# Nanobody mutations against a bacteriophage head-tail adaptor protein

The target is a bacteriophage head-tail adaptor protein from the Rhizobium/Agrobacterium group.

Target sequence: MRSGKLDALITLQVATNATQPDGAVISEWSDFAKVRAEIIESGTERFFRAYGATDEDLTVFRIRYVPGLLMAHRILFNEKRFRIEHLTEIRRKRGWEIRAVSI

Starting nanobody, numbered sequentially along the chain: QVQLQESGGGLVQAGGSLRLSCAAAGRTSSIYYMGWFRQAPGKEREFVGTMPLSEGDTYYADSVKGRFIISRDNAKNTVYLQMNSLKPEDTAVYYCAASKGFSYEADLYDYWGQGTQVTVSS

All structures and binding outcomes here are computed predictions, not measurements.

## 1. F102Y + L108I

F102Y + L108I ranks worse than the starting nanobody, which remains the parent sequence. In the binder's CDR3 loop, Phe102 gains a hydroxyl and Leu108 becomes β-branched. Neither design docks reliably, so contacts cannot explain the difference.

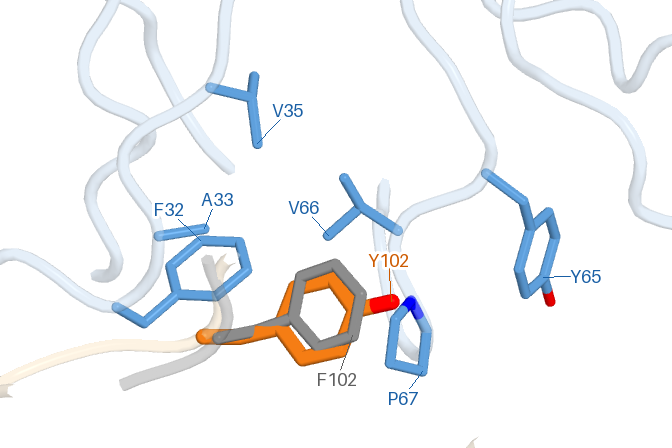
F102Y, with the old side chain gray, the new one orange, and target residues including Phe32, Val66 and Pro67 blue. Dashes in these pictures mark polar contacts in a single prediction; the text follows the consensus of the predictions, so the two can differ.

## 2. Y104H + L108P

With Y104H + L108P, predicted affinity decreases. CDR3 receives a smaller, more polar ring and a backbone-restricting proline, and the binder's placement stays uncertain.

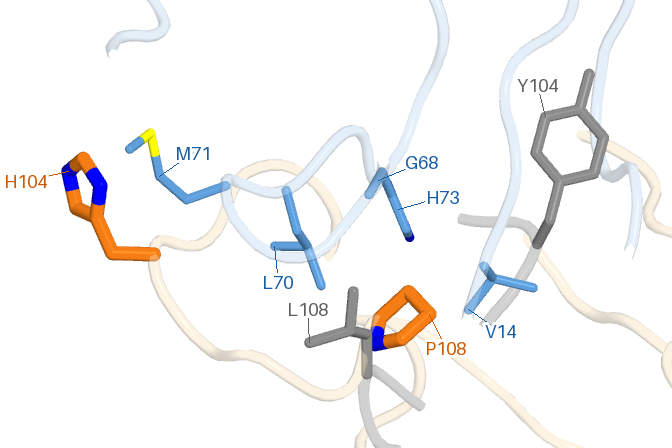
Y104H + L108P near target Leu70, Met71 and His73, with the old binder overlaid on the new pose.

## 3. P52D + G101V + D107E

P52D + G101V + D107E ranks better and becomes the parent sequence. A defined pose emerges, with binder Val101 lying against the target strand from Asp31 to Lys34. Valine offers nonpolar surface that glycine lacks and favors an extended backbone, which may suit this strand. Binder Asp52 in CDR2 and Glu107 make no persistent contact, but the three contributions cannot be separated.

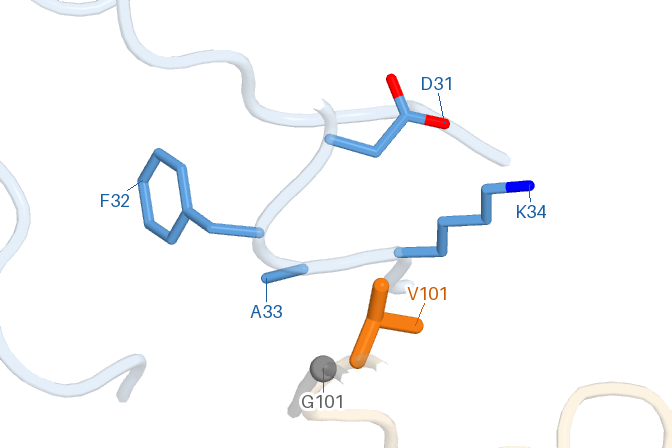
G101V beside target Asp31, Phe32, Ala33 and Lys34.

## 4. E55D + L108V

The modelled interaction gets much stronger with E55D + L108V, and both mutations are carried forward. Binder position 55 in CDR2 has no stable target contact in either form, while Val108 rests against target Lys34 just as leucine does. Shorter side chains may help the loops settle, but these contacts do not explain so large a gain.

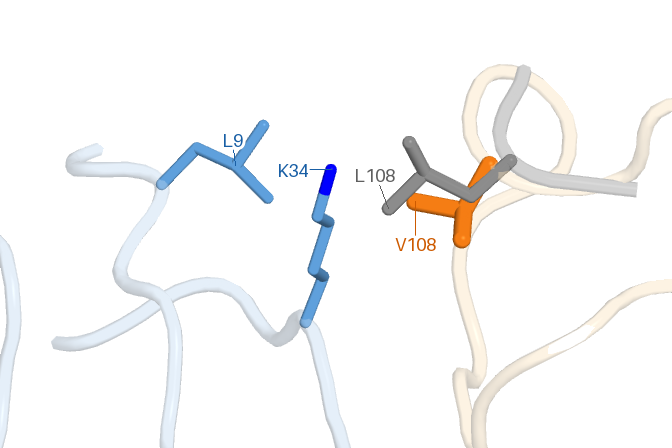
L108V near target Leu9 and Lys34.

## 5. F102E + E105W

F102E + E105W ranks far worse. In the parent sequence, Phe102 forms backbone-to-backbone hydrogen bonds with target Phe32 and Lys34 and packs against Ala33, Val66 and Pro67. Binder Glu105 forms salt bridges with target Arg36 and Arg64. The variant has no reliable pose, plausibly because it brings charge to a nonpolar patch and removes it from a basic one.

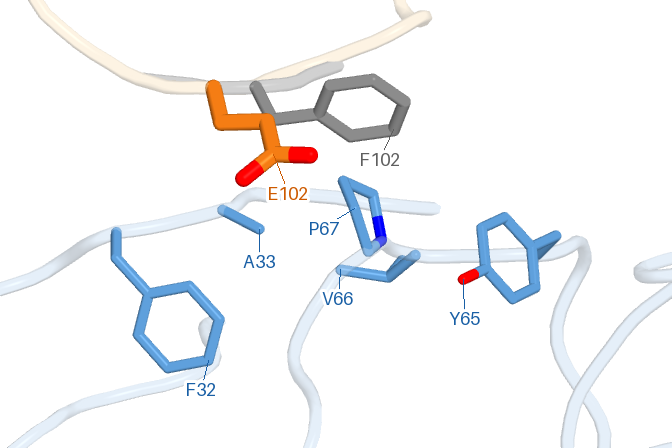
F102E overlaid on the parent pose, near target Ala33, Val66 and Pro67.

## 6. Y32N + S103G + E107D

Predicted affinity is essentially unchanged by Y32N + S103G + E107D, and the parent sequence stays. Binder Ser103 hydrogen-bonds to the backbone of target Lys34, a residue Gly103 only grazes. Binder Glu107, by now salt-bridged to target Arg36, loses that link when shortened to aspartate. Position 32 in CDR1 makes no lasting contact either way. Both lost bonds appear dispensable here.

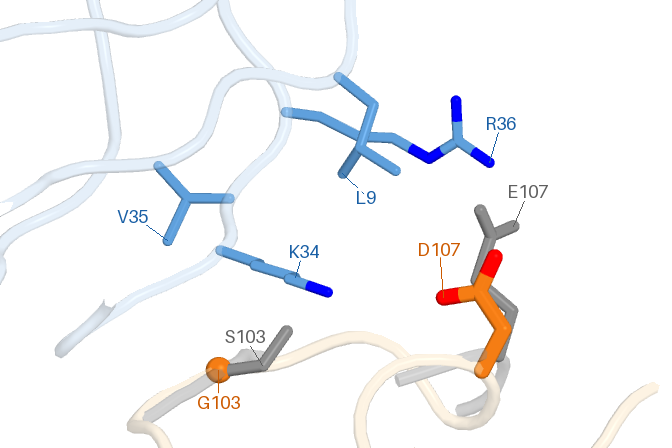
S103G + E107D near target Lys34, Val35 and Arg36.

## 7. Y59D + F102R + Y104D

Y59D + F102R + Y104D sharply decreases predicted affinity. In the parent sequence, Tyr59 in CDR2 leans on target Pro67, while Tyr104 lies against target Val35, Arg64 and Tyr65 and hydrogen-bonds to the Tyr65 backbone. Swapping both rings and binder Phe102 for charged groups probably removes much of the packing, and no dependable pose remains.

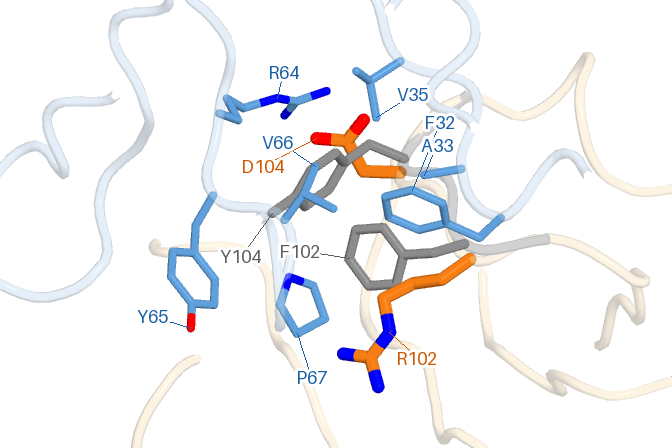
F102R + Y104D overlaid on the parent pose, near target Val35, Arg64, Tyr65 and Pro67.

## 8. F102I + E105W

The modelled interaction gets far weaker with F102I + E105W. Docking becomes uncertain even though binder position 102 stays hydrophobic. Isoleucine may substitute poorly for a flat ring, or the cost may come from Trp105, which cannot form salt bridges with target Arg36 and Arg64.

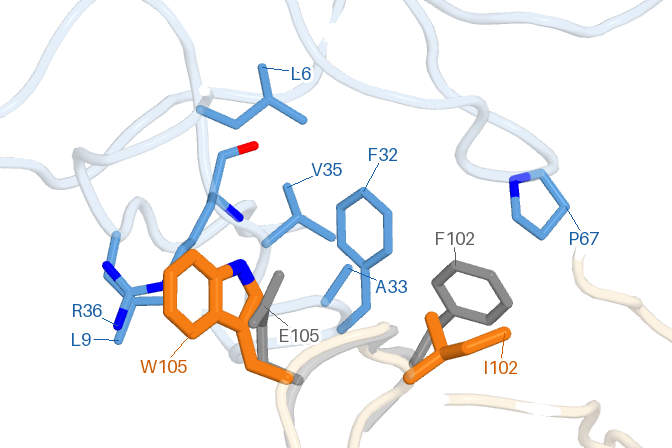
F102I + E105W overlaid on the parent pose, near target Phe32, Arg36 and Pro67.

## 9. Y59R + Y104S

Y59R + Y104S ranks far worse. The binder loses its defined placement despite keeping Phe102. Serine is probably too short to fill the tyrosine's site at target Val35, Arg64 and Tyr65, and arginine removes the ring that meets target Pro67.

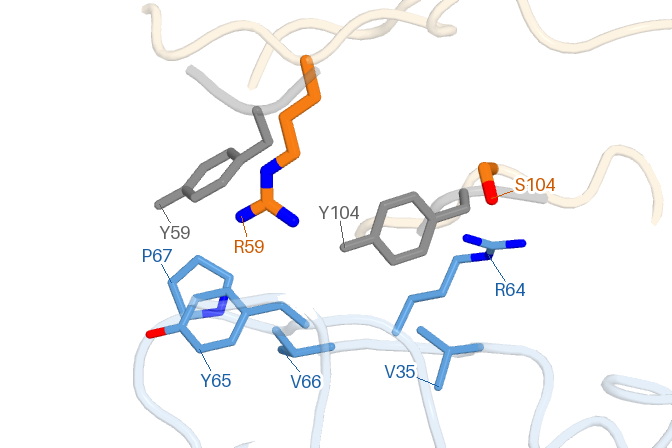
Y59R + Y104S with target Val35, Arg64, Tyr65 and Pro67.

## 10. Y32S + S99T

Predicted affinity increases with Y32S + S99T, making this variant the parent sequence. Neither binder position, in CDR1 and CDR3 respectively, holds a target contact before or after. Elsewhere, binder framework residue Asp62 gains a salt bridge to target Arg94, suggesting an indirect effect on loop shape or orientation.

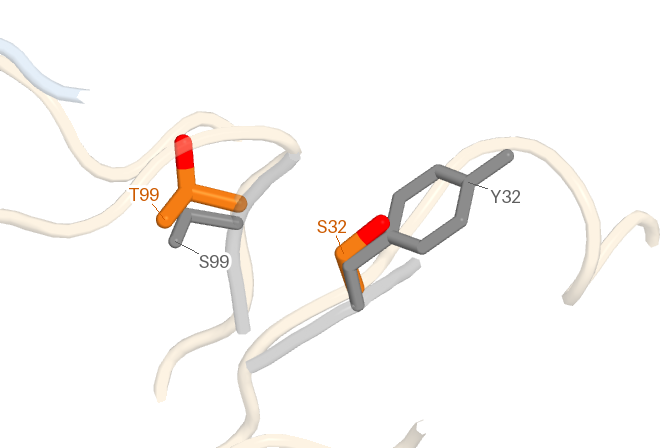
Y32S + S99T, with no target residue close enough to draw.

## 11. V101E + E107S + V108A

V101E + E107S + V108A makes the modelled interaction much weaker. No clear pose survives. The likely costs are an acid near target Asp31, loss of the salt bridge to target Arg36, and less nonpolar surface against target Lys34.

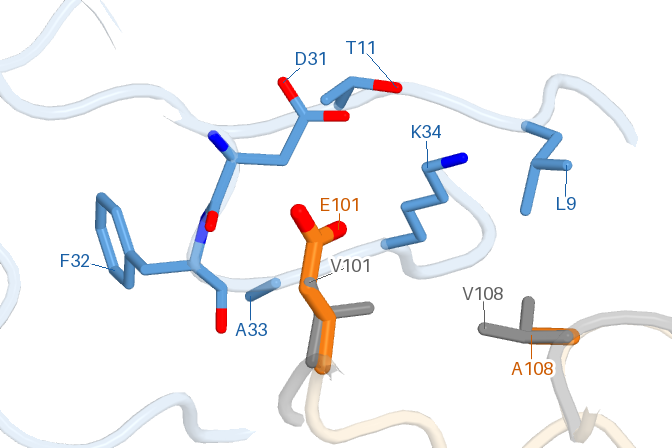
V101E + V108A overlaid on the parent pose, near target Leu9, Asp31 and Lys34.

## 12. Y59L + S103Y

Y59L + S103Y ranks far worse. Binder Leu59 touches target Tyr65 as well as Pro67, and Tyr103 trades serine's hydrogen bond for packing against target Lys34. The pose shifts, perhaps to accommodate the larger ring, and binder Val101, Phe102 and Tyr104 lose their packing with target Lys34, Pro67 and Tyr65, respectively. New bonds from binder Asp57 and Thr58 to target Lys93 apparently do not compensate.

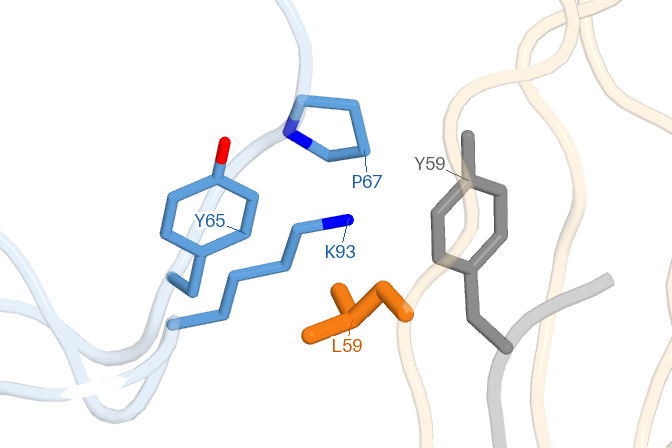
Y59L near target Tyr65, Pro67 and Lys93.

## 13. F102W + S103H + Y104E

With F102W + S103H + Y104E, predicted affinity decreases steeply. The binder no longer docks convincingly. Larger residues at 102 and 103 may crowd the pairing with the target strand, while Glu104 lacks the ring that lies against target Val35, Arg64 and Tyr65.

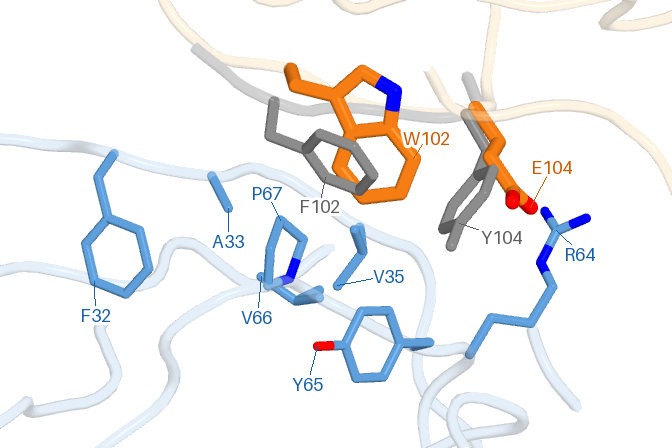
F102W + Y104E overlaid on the parent pose, near target Phe32, Val35, Arg64 and Tyr65.

## 14. M34I + S103T

M34I + S103T ranks about level with the parent sequence and is not retained. Binder Thr103 keeps a hydroxyl and the hydrogen bond to the target Lys34 backbone, while binder position 34 in CDR1 has no regular contact either way. Binder Glu105 regains a salt bridge to target Arg36, absent from the current parent, without evident benefit.

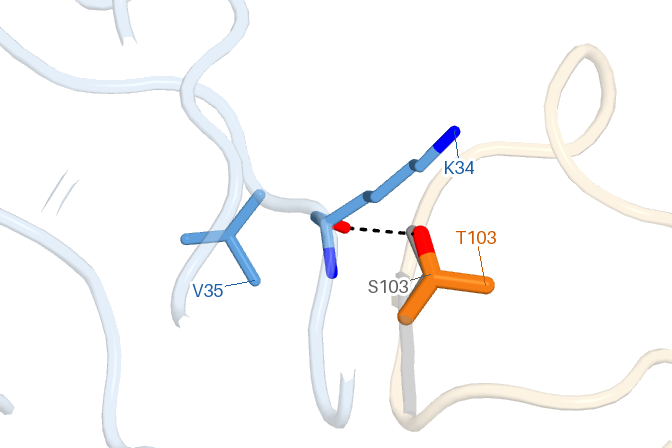
S103T beside target Lys34 and Val35.

## 15. Y59P + Y104S + E105Q

The modelled interaction weakens greatly with Y59P + Y104S + E105Q. The pose becomes unreliable, plausibly because the binder loses two packing rings along with the charge that pairs Glu105 with target Arg64. Proline may also distort CDR2.

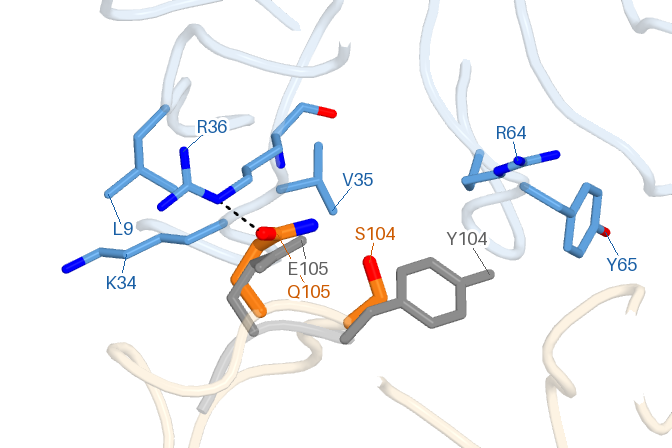
Y104S + E105Q with target Val35, Arg36, Arg64 and Tyr65.

## 16. Y59V + Y104R

Y59V + Y104R ranks worse. Binder Val59 still meets target Pro67. Binder Arg104 keeps the packing with target Arg64 and the bond to the Tyr65 backbone, but no longer packs against Val35 or Tyr65. That loss, and a positive charge beside Arg64, may outweigh the added contacts of binder Phe102 with target Val35 and binder Glu105 with target Arg36.

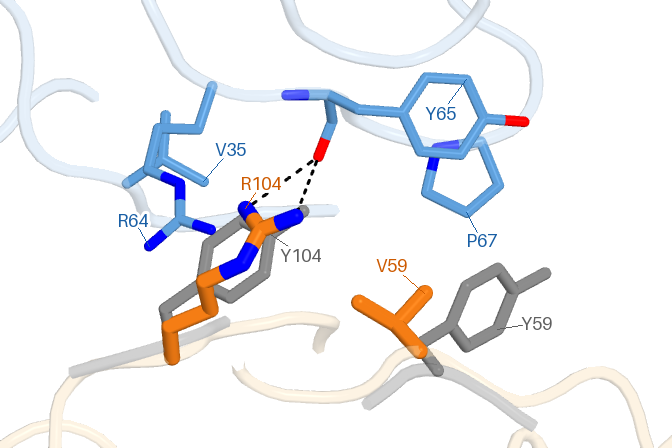
Y59V + Y104R near target Val35, Arg64, Tyr65 and Pro67.

## 17. V101E + F102M

V101E + F102M decreases predicted affinity. Binder Glu101 retains valine's packing but sits close to the like charge of target Asp31. Binder Met102 preserves both backbone bonds and the contact with target Ala33, yet loses Val66 and Pro67. Either change could account for the decline, which occurs although binder Glu105 gains a salt bridge to target Arg36.

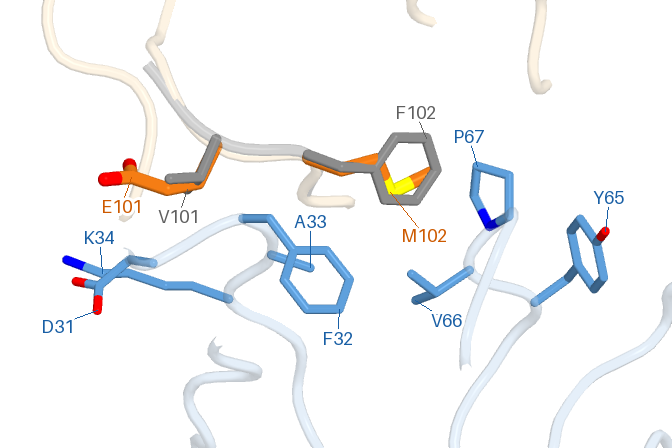
V101E + F102M near target Asp31, Ala33, Val66 and Pro67.

## 18. F102P + E107D

F102P + E107D ranks far worse. Docking is uncertain, and proline is the likelier cause, since E107D is tolerated within variant 6. Binder Pro102 lacks both the aromatic ring and the backbone NH needed for full pairing with target Phe32 and Lys34.

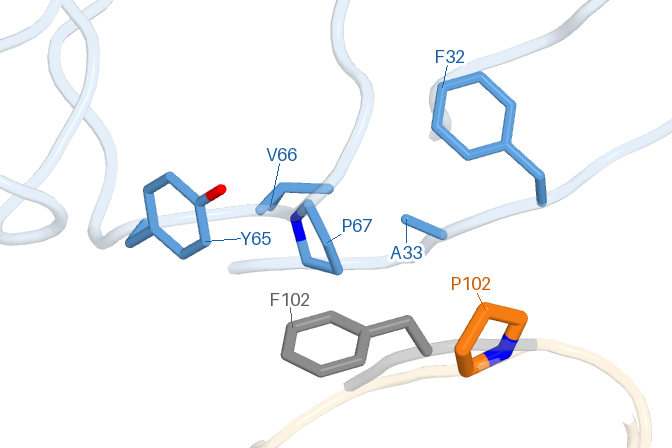
F102P overlaid on the parent pose, near target Phe32, Ala33 and Pro67.

## 19. F102P + E107D + Y109F

F102P + E107D + Y109F gives a much weaker modelled interaction than the parent sequence. Binder Tyr109 in CDR3 has no consistent target contact, and removing its hydroxyl does not restore the pose lost with the other two mutations.

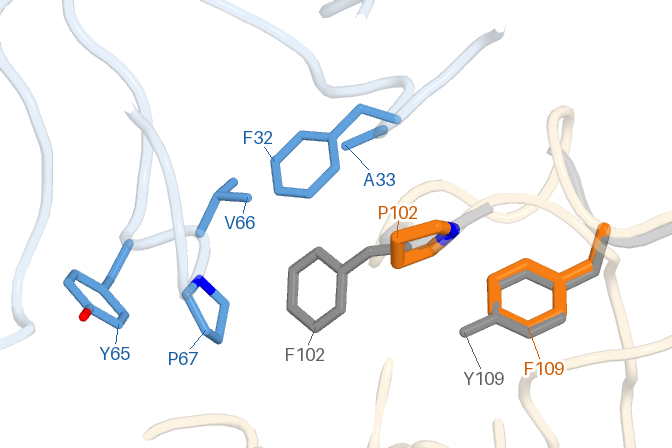
F102P + Y109F with target Phe32, Ala33, Val66 and Pro67.

## Final design and what the predictions favor

Variant 10 is the best overall and ranks far better than the start, with a confidently predicted interface. It carries Y32S + P52D + E55D + S99T + G101V + D107E + L108V.

Final sequence: QVQLQESGGGLVQAGGSLRLSCAAAGRTSSISYMGWFRQAPGKEREFVGTMDLSDGDTYYADSVKGRFIISRDNAKNTVYLQMNSLKPEDTAVYYCAATKVFSYEAEVYDYWGQGTQVTVSS

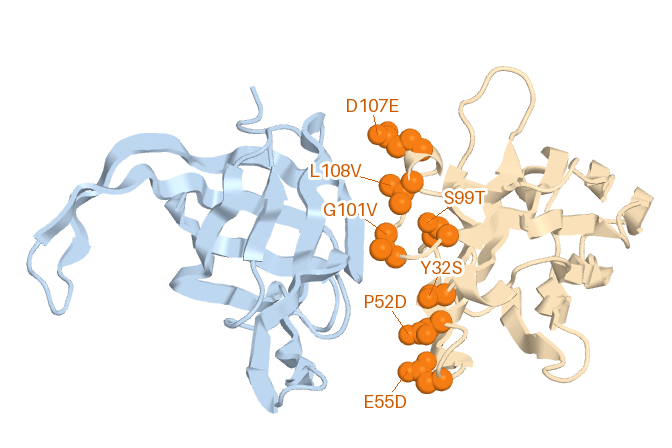
The final complex, with the target pale blue, the binder pale orange, and side chains that differ from the start as orange spheres.

The predictions favor a CDR3 that pairs its backbone with target Phe32 and Lys34 and covers the neighboring surface with aromatic rings. Binder Phe102 suits target Ala33, Val66 and Pro67, and binder Tyr104 suits target Val35, Arg64 and Tyr65. Compact nonpolar side chains at binder positions 101 and 108 lie against the target strand, a small residue fits at 103, and Tyr59 adds packing on target Pro67.

Binder acids complement the target's arginines: Glu105 pairs with Arg64, Asp62 with Arg94, and Glu107 with Arg36, although this last bridge appears optional.

The predictions disfavor proline or charge at binder position 102, loss of tyrosine at 104 or of the acid at 105, bulk at 103, and an acid at 101 beside target Asp31. Because every variant combines mutations, each of these preferences remains an inference.